Side-chain replacements in a minibinder against a HicB-like antitoxin

The target is a HicB-like antitoxin domain-containing protein from the Terrabacteria group.

Target sequence: MQKITSNLPLSYYMELKYQIILIPDPSGGYVATIEELPGCLSQGDSIEEALDNIAEAKELWLECTYENKQEIELPRTSGNFERYIIRYI

Starting binder: SKFLEALRKIFEKNPEMSDKGKEARVKHELTKEVKKAAEEGDEEGLMELMDDAIEIAKEYDLPVEDLMNAFFAVLKRYGIDKEEFVKKFLKRR

The two are predicted to dock like this:
């Protein structure tokens, strides 16, 4: 387990803009995930619900990782980018 | 428990739900219940919820570590020490 002492506050990471990947689920609805944040997942019956739910999932993921002093990968996207994309499998 | 029963009903009604979908749903419902129990100071309820999370993870082959991380993040929000909680939980079992 890699441990990193952060020089930045948790709020810095909470304000970062990560692109959200929506995956249509076979049961209907969507799974939302953030590629840079492994295990950060949400689900919703609609795109809007999945997006609402990933916001809290991100908060909890960051809080846990920050408390454990583990690496938080910064967003891979830069400039203007779509808030979310839909990935078909 | 009512928590387990509710999740089982959801998954039985949605047999096509993906593993990631199931994990996301369990984390969502677990987070809600852990917040409620923590707000009420219901330590026994928190212990039961941890038991339930482990059970549902085993039942549906979900990554228990991700569920525990979410659980502990909520405990921290309410000032509950992770290590002390785990120590009490293990003695309880």
């Amino acid at each position: 387990m890699q441990k990193i002492t952060s020089n930045l506050p948790l709020s810095y990471y909470m304000e970062l803009k990560y692109q959200i990947i929506l995956i249509p689920d076979p049961s209907g609805g969507y799974v939302a995930t953030i590629e840079e944040l492994p295990g950060c997942l949400s689900q919703g019956d609609s795109i809007e619900e999945a997006l609402d739910n990933i916001a809290e999932a991100k908060e909890l993921w960051l809080e846990c990782t920050y408390e454990n002093k583990q690496e938080i990968e910064l967003p891979r996207t830069s400039g203007n980018f779509e808030r979310y994309i839909i990935r078909y499998i | 428990s009512k928590f387990l029963e509710a999740l089982r009903k959801i998954f039985e009604k949605n047999p096509e739900m993906s593993d990631k979908g199931k994990e996301a749903r369990v984390k969502h419902e677990l987070t809600k219940e852990v917040k409620k129990a923590a707000e009420e100071g219901d330590e026994e309820g928190l212990m039961e919820l941890m038991d339930d999370a482990i059970e549902i993870a085993k039942e549906y082959d979900l990554p228990v570590e991700d569920l525990m991380n979410a659980f502990f993040a909520v405990l921290k929000r309410y000032g509950i020490d992770k290590e002390e909680f785990v120590k009490k939980f293990l003695k309880r079992r």

All the structures and binding outcomes here come from computation, and none from measurement.

1. We begin with two binder replacements, A24->D and R25->L, in helix 2. A24 rests against target L41, S42 and Q43, while R25 only grazes Q43. Predicted binding is greatly reduced, so the starting design remains the current lead. The variant has no reliable placement on the target, plausibly because a charged aspartate is costly to bury where a methyl group sat.

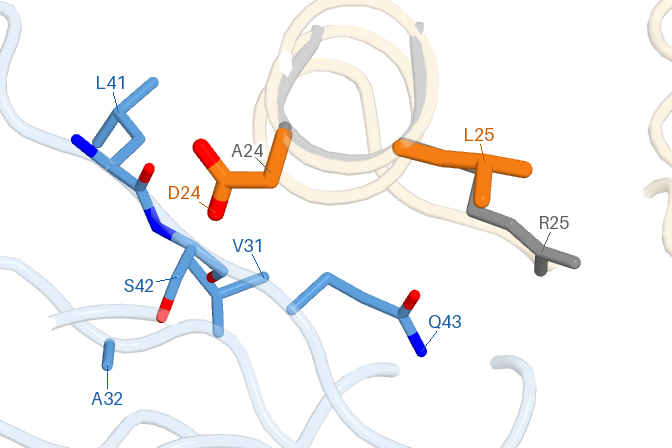
A24->D and R25->L are overlaid on the earlier pose near target L41, S42 and Q43, with old side chains gray, new ones orange and target residues blue. Throughout, dashed lines are the polar contacts of just the one model drawn; some don't hold up in repeat predictions, and the text doesn't count them.

2. Next come E16->L and R77->D. The binder's loop residue E16 lies against target P26 and S27, and R77, in helix 4, forms salt bridges with target E56, E59 and E63. The result is a large predicted loss, with no dependable model of the complex. Pointing an acid at those glutamates is the likelier culprit.

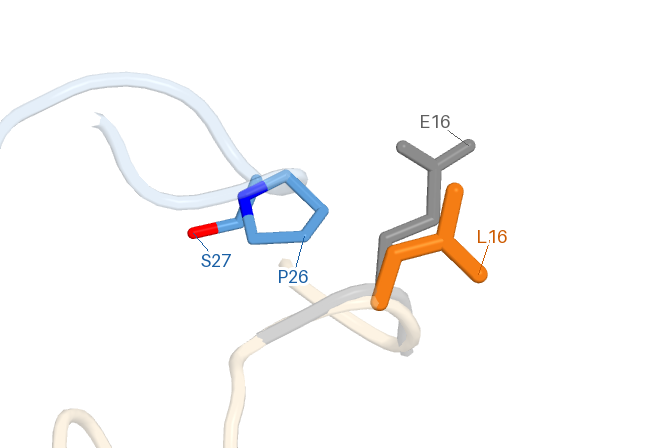
E16->L is superimposed on the earlier pose beside target P26 and S27.

3. This step combines E16->R, S18->V and N69->R. E16 touches target P26 and S27, S18 hydrogen-bonds to target D25 through backbone and side chain, and N69, in helix 4, meets target C64. The variant ranks far lower. R69 additionally reaches target W61 and T65, but R16 leaves S27, and V18 hydrogen-bonds through its backbone alone. Removing the hydroxyl that pairs with D25 may outweigh the added contacts.

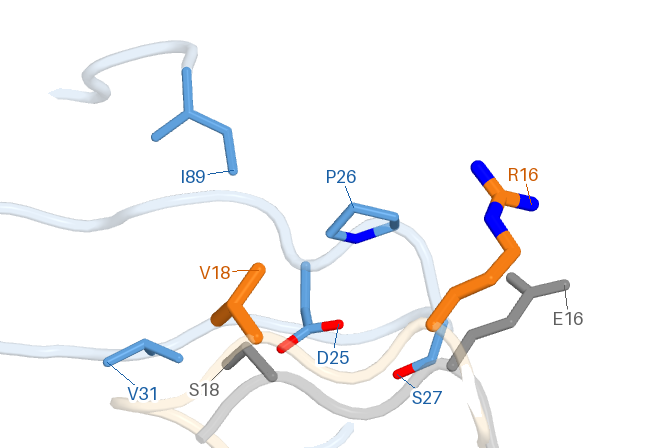
S18->V and E16->R appear with target D25, P26 and S27.

4. Now take N14->K in the loop, T31->I in helix 2 and D66->F in helix 4. The old residues only skim the target: N14 at S27, T31 at E56 and L60, and D66 at G39. The combination is predicted to be advantageous and becomes the current lead, with all three replacements carried forward. K14 settles against target S27, I31 against L60, and F66 against P38 and G39. Matching nonpolar side chains to nonpolar surface probably helps, though we cannot divide the credit.

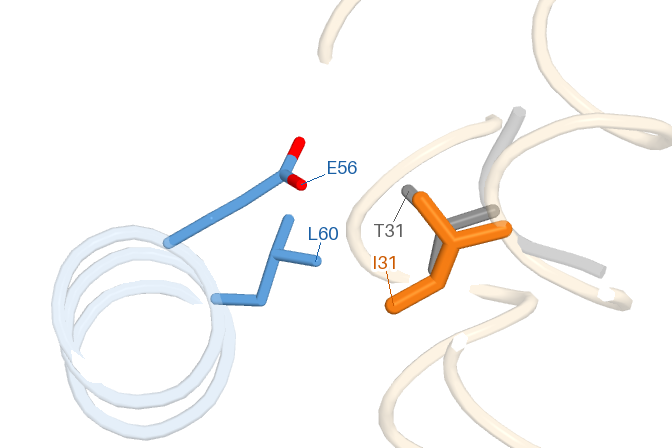
T31->I is shown beside target E56 and L60.

5. Consider M17->L, K20->F and K76->A. In the current lead, M17 touches target S27, K20 lies along target L41, and K76 forms a salt bridge with target E67. This set is expected to hurt badly. L17 keeps its contact, F20 shifts to target V31 and I89, and binder K14 picks up target D45, but A76 has no lasting partner. The missing charge pair with E67 is one likely cost.

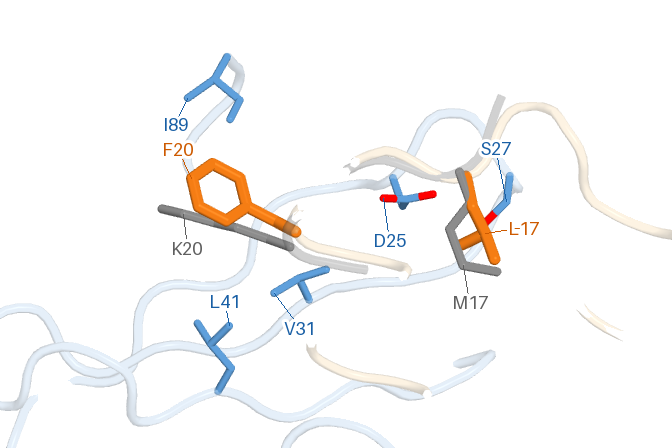
K20->F and M17->L are seen among target S27, V31, L41 and I89.

6. Both N69->W and R77->N fall in helix 4, where N69 touches target C64 and R77 pairs with target E56, E59 and E63. Predicted binding is sharply reduced. W69 covers target W61 and C64, and binder K14 pairs with target D45, while N77 manages only a hydrogen bond to E63. A short, neutral amide seems a poor substitute for arginine at this acidic patch.

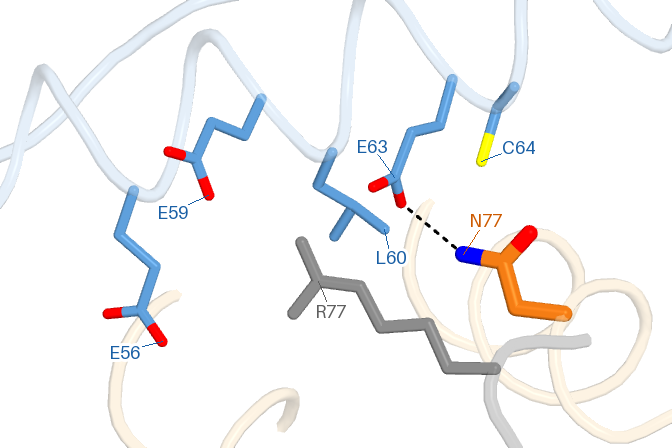
R77->N faces target E56, E59, L60 and E63.

7. Here we have E16->I, S18->V and K35->F. E16 sits on target P26 and S27, S18 hydrogen-bonds to target D25, and K35, in helix 2, forms a salt bridge with target E56. The step is predicted to be very damaging, and no trustworthy bound arrangement emerges. Both D25 and E56 would be offered a hydrocarbon in place of a polar partner, which could explain it.

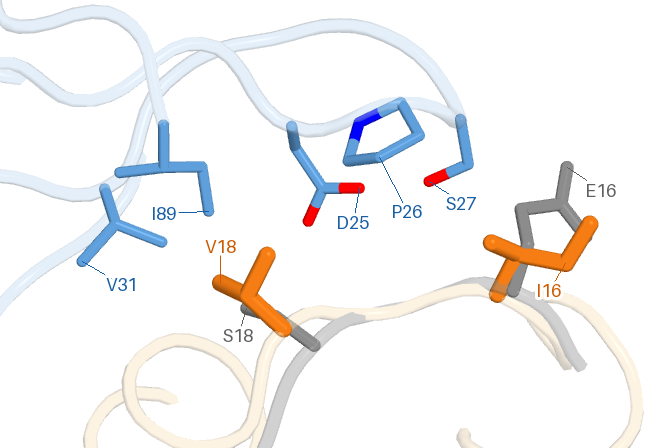
E16->I and S18->V are drawn with target D25, P26 and S27.

8. E16->D shortens the side chain beside target P26 and S27, and K76->E reverses the charge that pairs with target E67. This variant ranks lower. D16 keeps the loop contacts and binder K14 pairs with target D45, but E76 now sits close to the like charge of E67. Trading attraction for repulsion is the simplest reading.

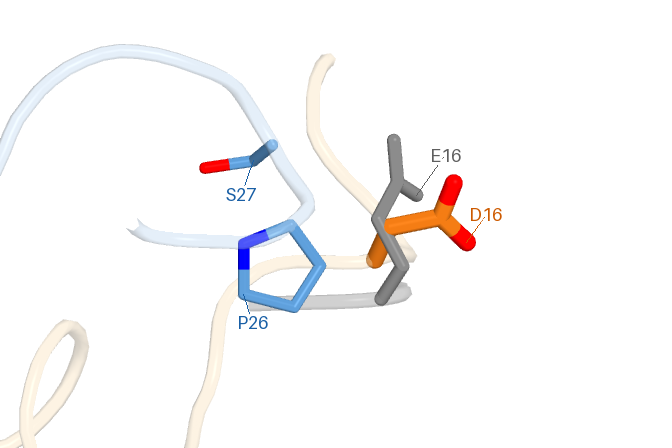
E16->D is pictured next to target P26 and S27.

9. I31->R and A73->W change residues that meet target L60 from helices 2 and 4. The predicted loss is large. R31 hydrogen-bonds to the backbone of target L41, and W73 spreads over target L60, W61 and C64. Despite some polar gains elsewhere, binder K35 parts from target E56, and binder F66 from target P38 and G39. The added bulk may push the helices out of their seat.

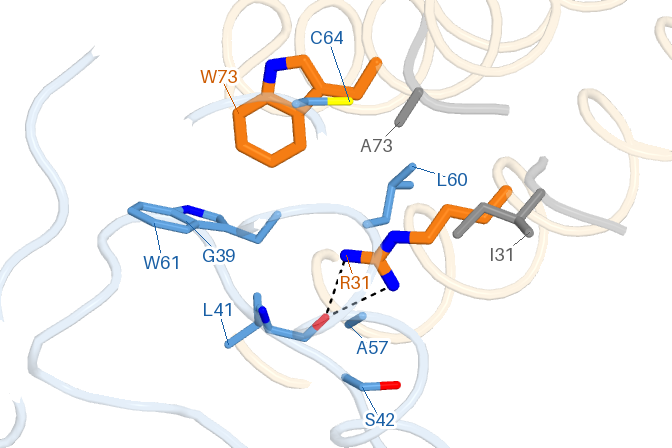
A73->W and I31->R are shown around target L41, L60, W61 and C64.

10. We turn to A24->I, I31->K and K82->Y. A24 lies against the target strand from L41 to Q43, I31 touches target L60, and K82, in helix 5, just brushes target N68. The design ranks much lower and cannot be placed with confidence. Isoleucine may crowd the strand, and lysine brings a charge to a nonpolar contact.

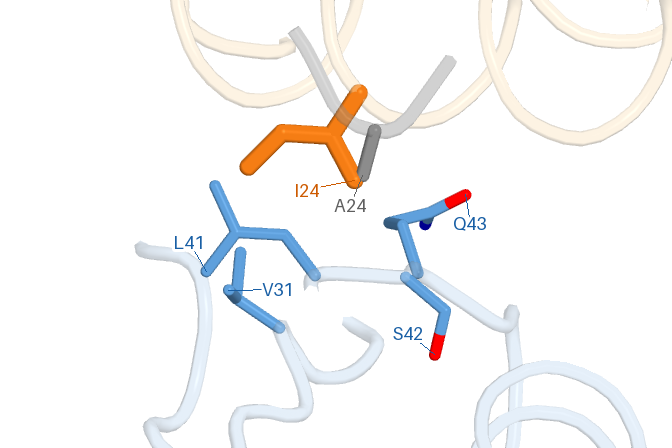
A24->I appears with target V31, L41, S42 and Q43.

11. The next pair is G21->W and N69->L. G21, in helix 2, makes only glancing contact with target D25, V31 and Q43, and N69 rests on target C64. Predicted binding is heavily reduced. W21 lies against D25, V31, Q43 and target Y30, L69 stays on C64, and binder R77 loses its salt bridge to target E56. The contacts do not clearly explain so large a drop, though a bulky ring in place of glycine could strain the fit.

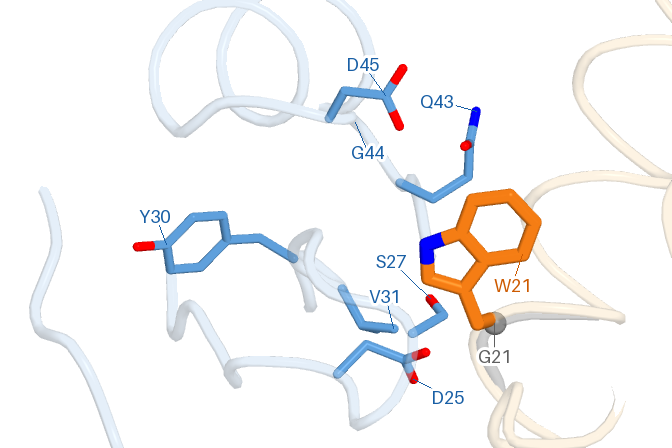
G21->W is surrounded by target D25, Y30, V31 and Q43.

12. A24->E and A73->I replace the alanines that touch the target's L41 to Q43 strand and its L60, respectively. Together they are predicted to be severely damaging, and the complex has no convincing geometry. Both sites may be too tight for larger side chains, and glutamate adds a charge to bury.

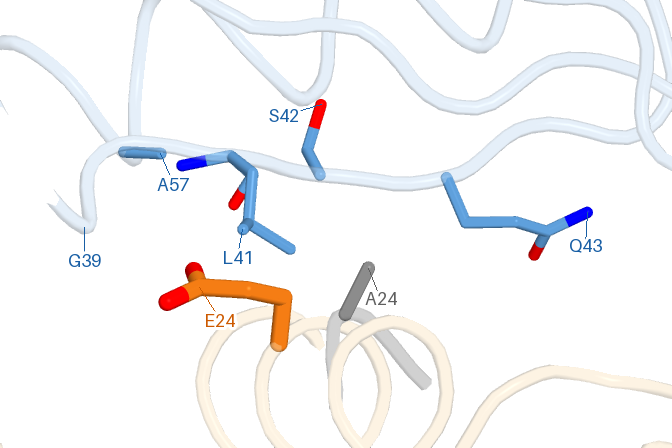
A24->E is viewed against target L41, S42 and Q43.

13. Now come K20->R, K35->S and F66->L. K20 touches target L41, K35 pairs with target E56, and F66 covers target P38 and G39. The outcome is a predicted loss. R20 only skims the surface, and neither S35 nor L66 holds a contact. A few contacts form elsewhere, but the salt bridges from binder K76 to target E67 and binder R77 to target E56 disappear. The shorter side chains at 35 and 66 probably lack the reach to hold their partners well.

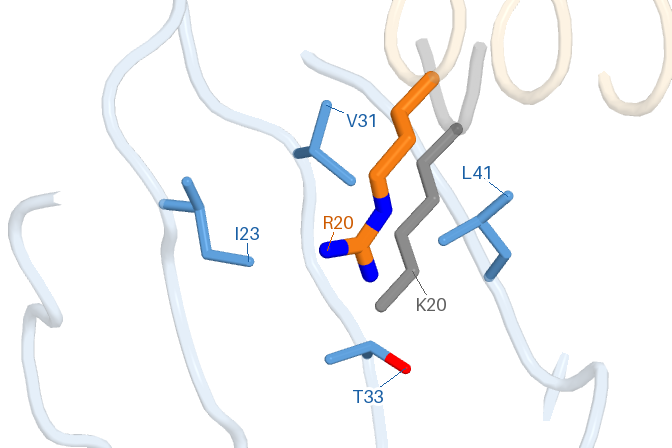
K20->R is displayed with target I23, V31, T33 and L41.

14. This step joins E5->K, R25->L and A73->G. E5, in helix 1, has no regular target partner, R25 leans on target Q43, and A73 touches target L60. The replacements are expected to hurt. K5 stays out of the interface and L25 keeps Q43, but G73 hardly reaches L60. Glycine may cost both methyl packing and helix stability.

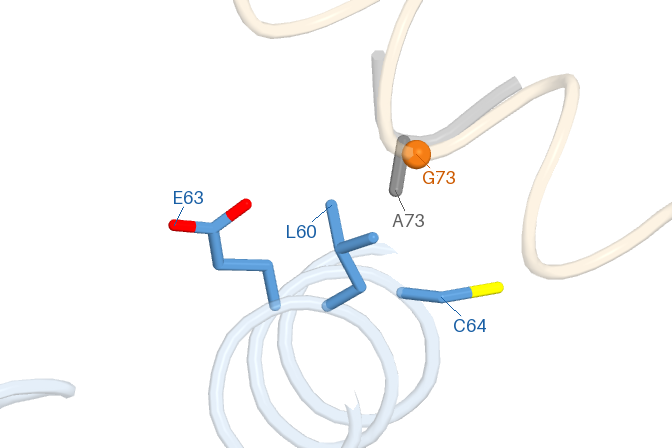
A73->G is shown opposite target L60, E63 and C64.

15. Take K14->N, A24->L and K27->L. K14 touches target S27, A24 sits on target L41, S42 and Q43, and K27, in helix 2, hydrogen-bonds to the backbone of target G39. We get a steep predicted loss and no credible bound structure. That fits limited room at position 24, although the other replacements may contribute.

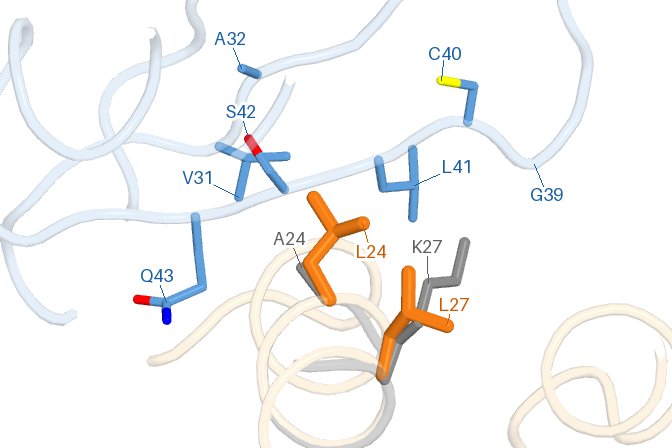
A24->L and K27->L are laid over the earlier pose near target G39, L41, S42 and Q43.

16. S18->N, A73->G and R77->K alter the residues that engage target D25, target L60 and the target's E56, E59 and E63 cluster, respectively. The variant ranks far lower, and its position on the target is uncertain. Keeping polarity or charge may not be enough: asparagine has a different geometry from serine, and lysine lacks arginine's broad hydrogen-bonding group. The glycine could also share the blame.

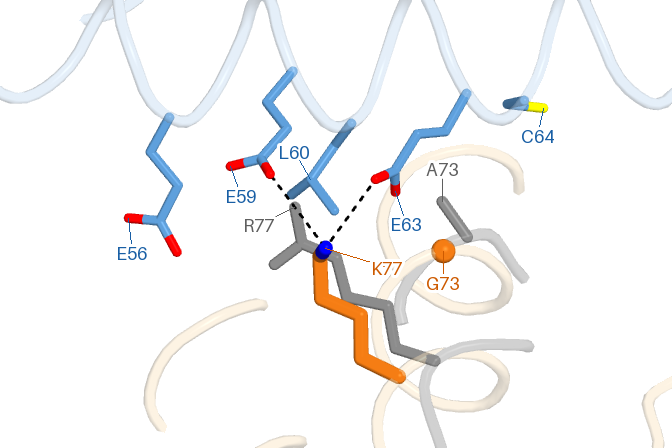
R77->K and A73->G are drawn beside target E56, E59, L60 and E63.

17. K27->H and H28->V are neighbors in helix 2. K27 hydrogen-bonds to the backbone of target G39, and H28 lightly brushes target Q43 and N53. Predicted binding is improved, and both replacements enter the current lead. H27 gives up the hydrogen bond to lie on target L41, V28 fits against target S42, Q43 and N53, and binder A24 now also reaches target V31. The pair probably lets the helix sit more snugly on the target's strands.

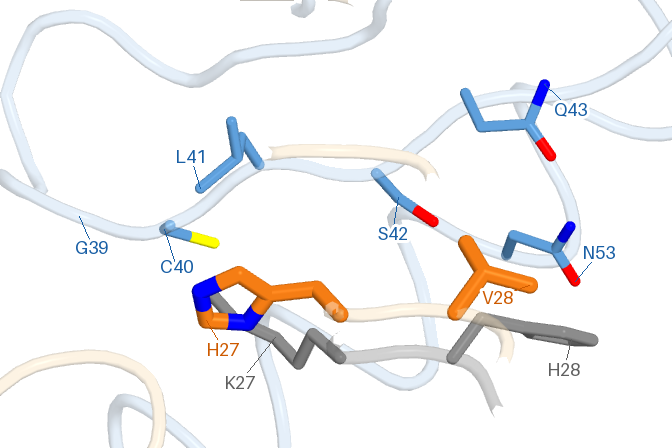
H28->V and K27->H appear among target G39, L41, S42, Q43 and N53.

18. E16->Y and F66->L change the contacts with two target loops, E16 at P26 and S27 and F66 at P38 and G39. This is predicted to be damaging. Y16 merely grazes its loop, and L66 retains only G39. Binder M17, A24 and H27 also lose target S27, V31 and L41, respectively, suggesting that a poorer fit at the loops loosens the wider interface.

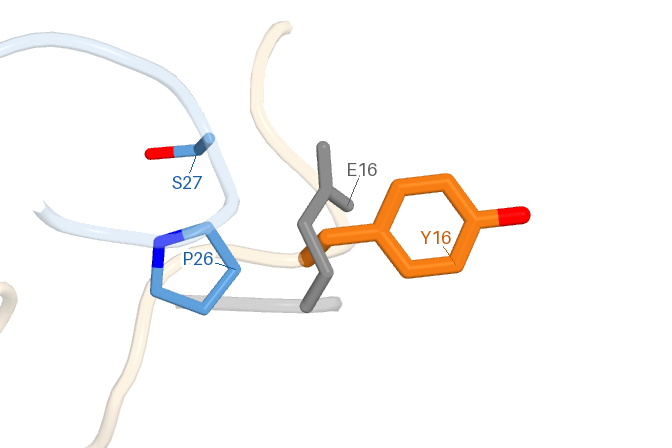
E16->Y is seen alongside target P26 and S27.

The best design overall comes from step 17 and carries N14->K, K27->H, H28->V, T31->I and D66->F. Its predicted binding is greatly improved over the start, and its interface is modelled with confidence.

Final binder: SKFLEALRKIFEKKPEMSDKGKEARVHVELIKEVKKAAEEGDEEGLMELMDDAIEIAKEYDLPVEFLMNAFFAVLKRYGIDKEEFVKKFLKRR

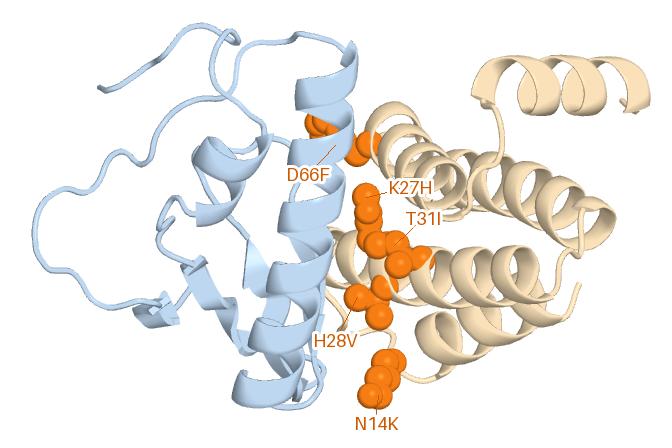
The whole final complex shows the target in pale blue and the binder in pale orange, with side chains that differ from the start as orange spheres.

So what does this target want? Every step changes several residues, so the preferences at single positions are inferences. Along the target's L41 to Q43 strand and around its L60, the predictions favor close, mostly nonpolar packing: alanine at binder positions 24 and 73, valine at 28 with histidine at 27, and isoleucine at 31. They also favor phenylalanine at 66, over target P38 and G39.

Facing the target's acidic helix, the predictions favor long, positive binder side chains: K35 for E56, K76 for E67, and R77 for E56, E59 and E63. In the binder's loop, they favor the S18 hydroxyl at target D25, with E16 against target P26 and S27.

They disfavor acids opposite the target's glutamates, added bulk at binder positions 21, 24 and 73, charge at 24 or 31, and glycine at 73. Extra contacts from a large side chain do not bring a predicted gain here when existing salt bridges or hydrogen bonds to the target's acids are lost in the same step.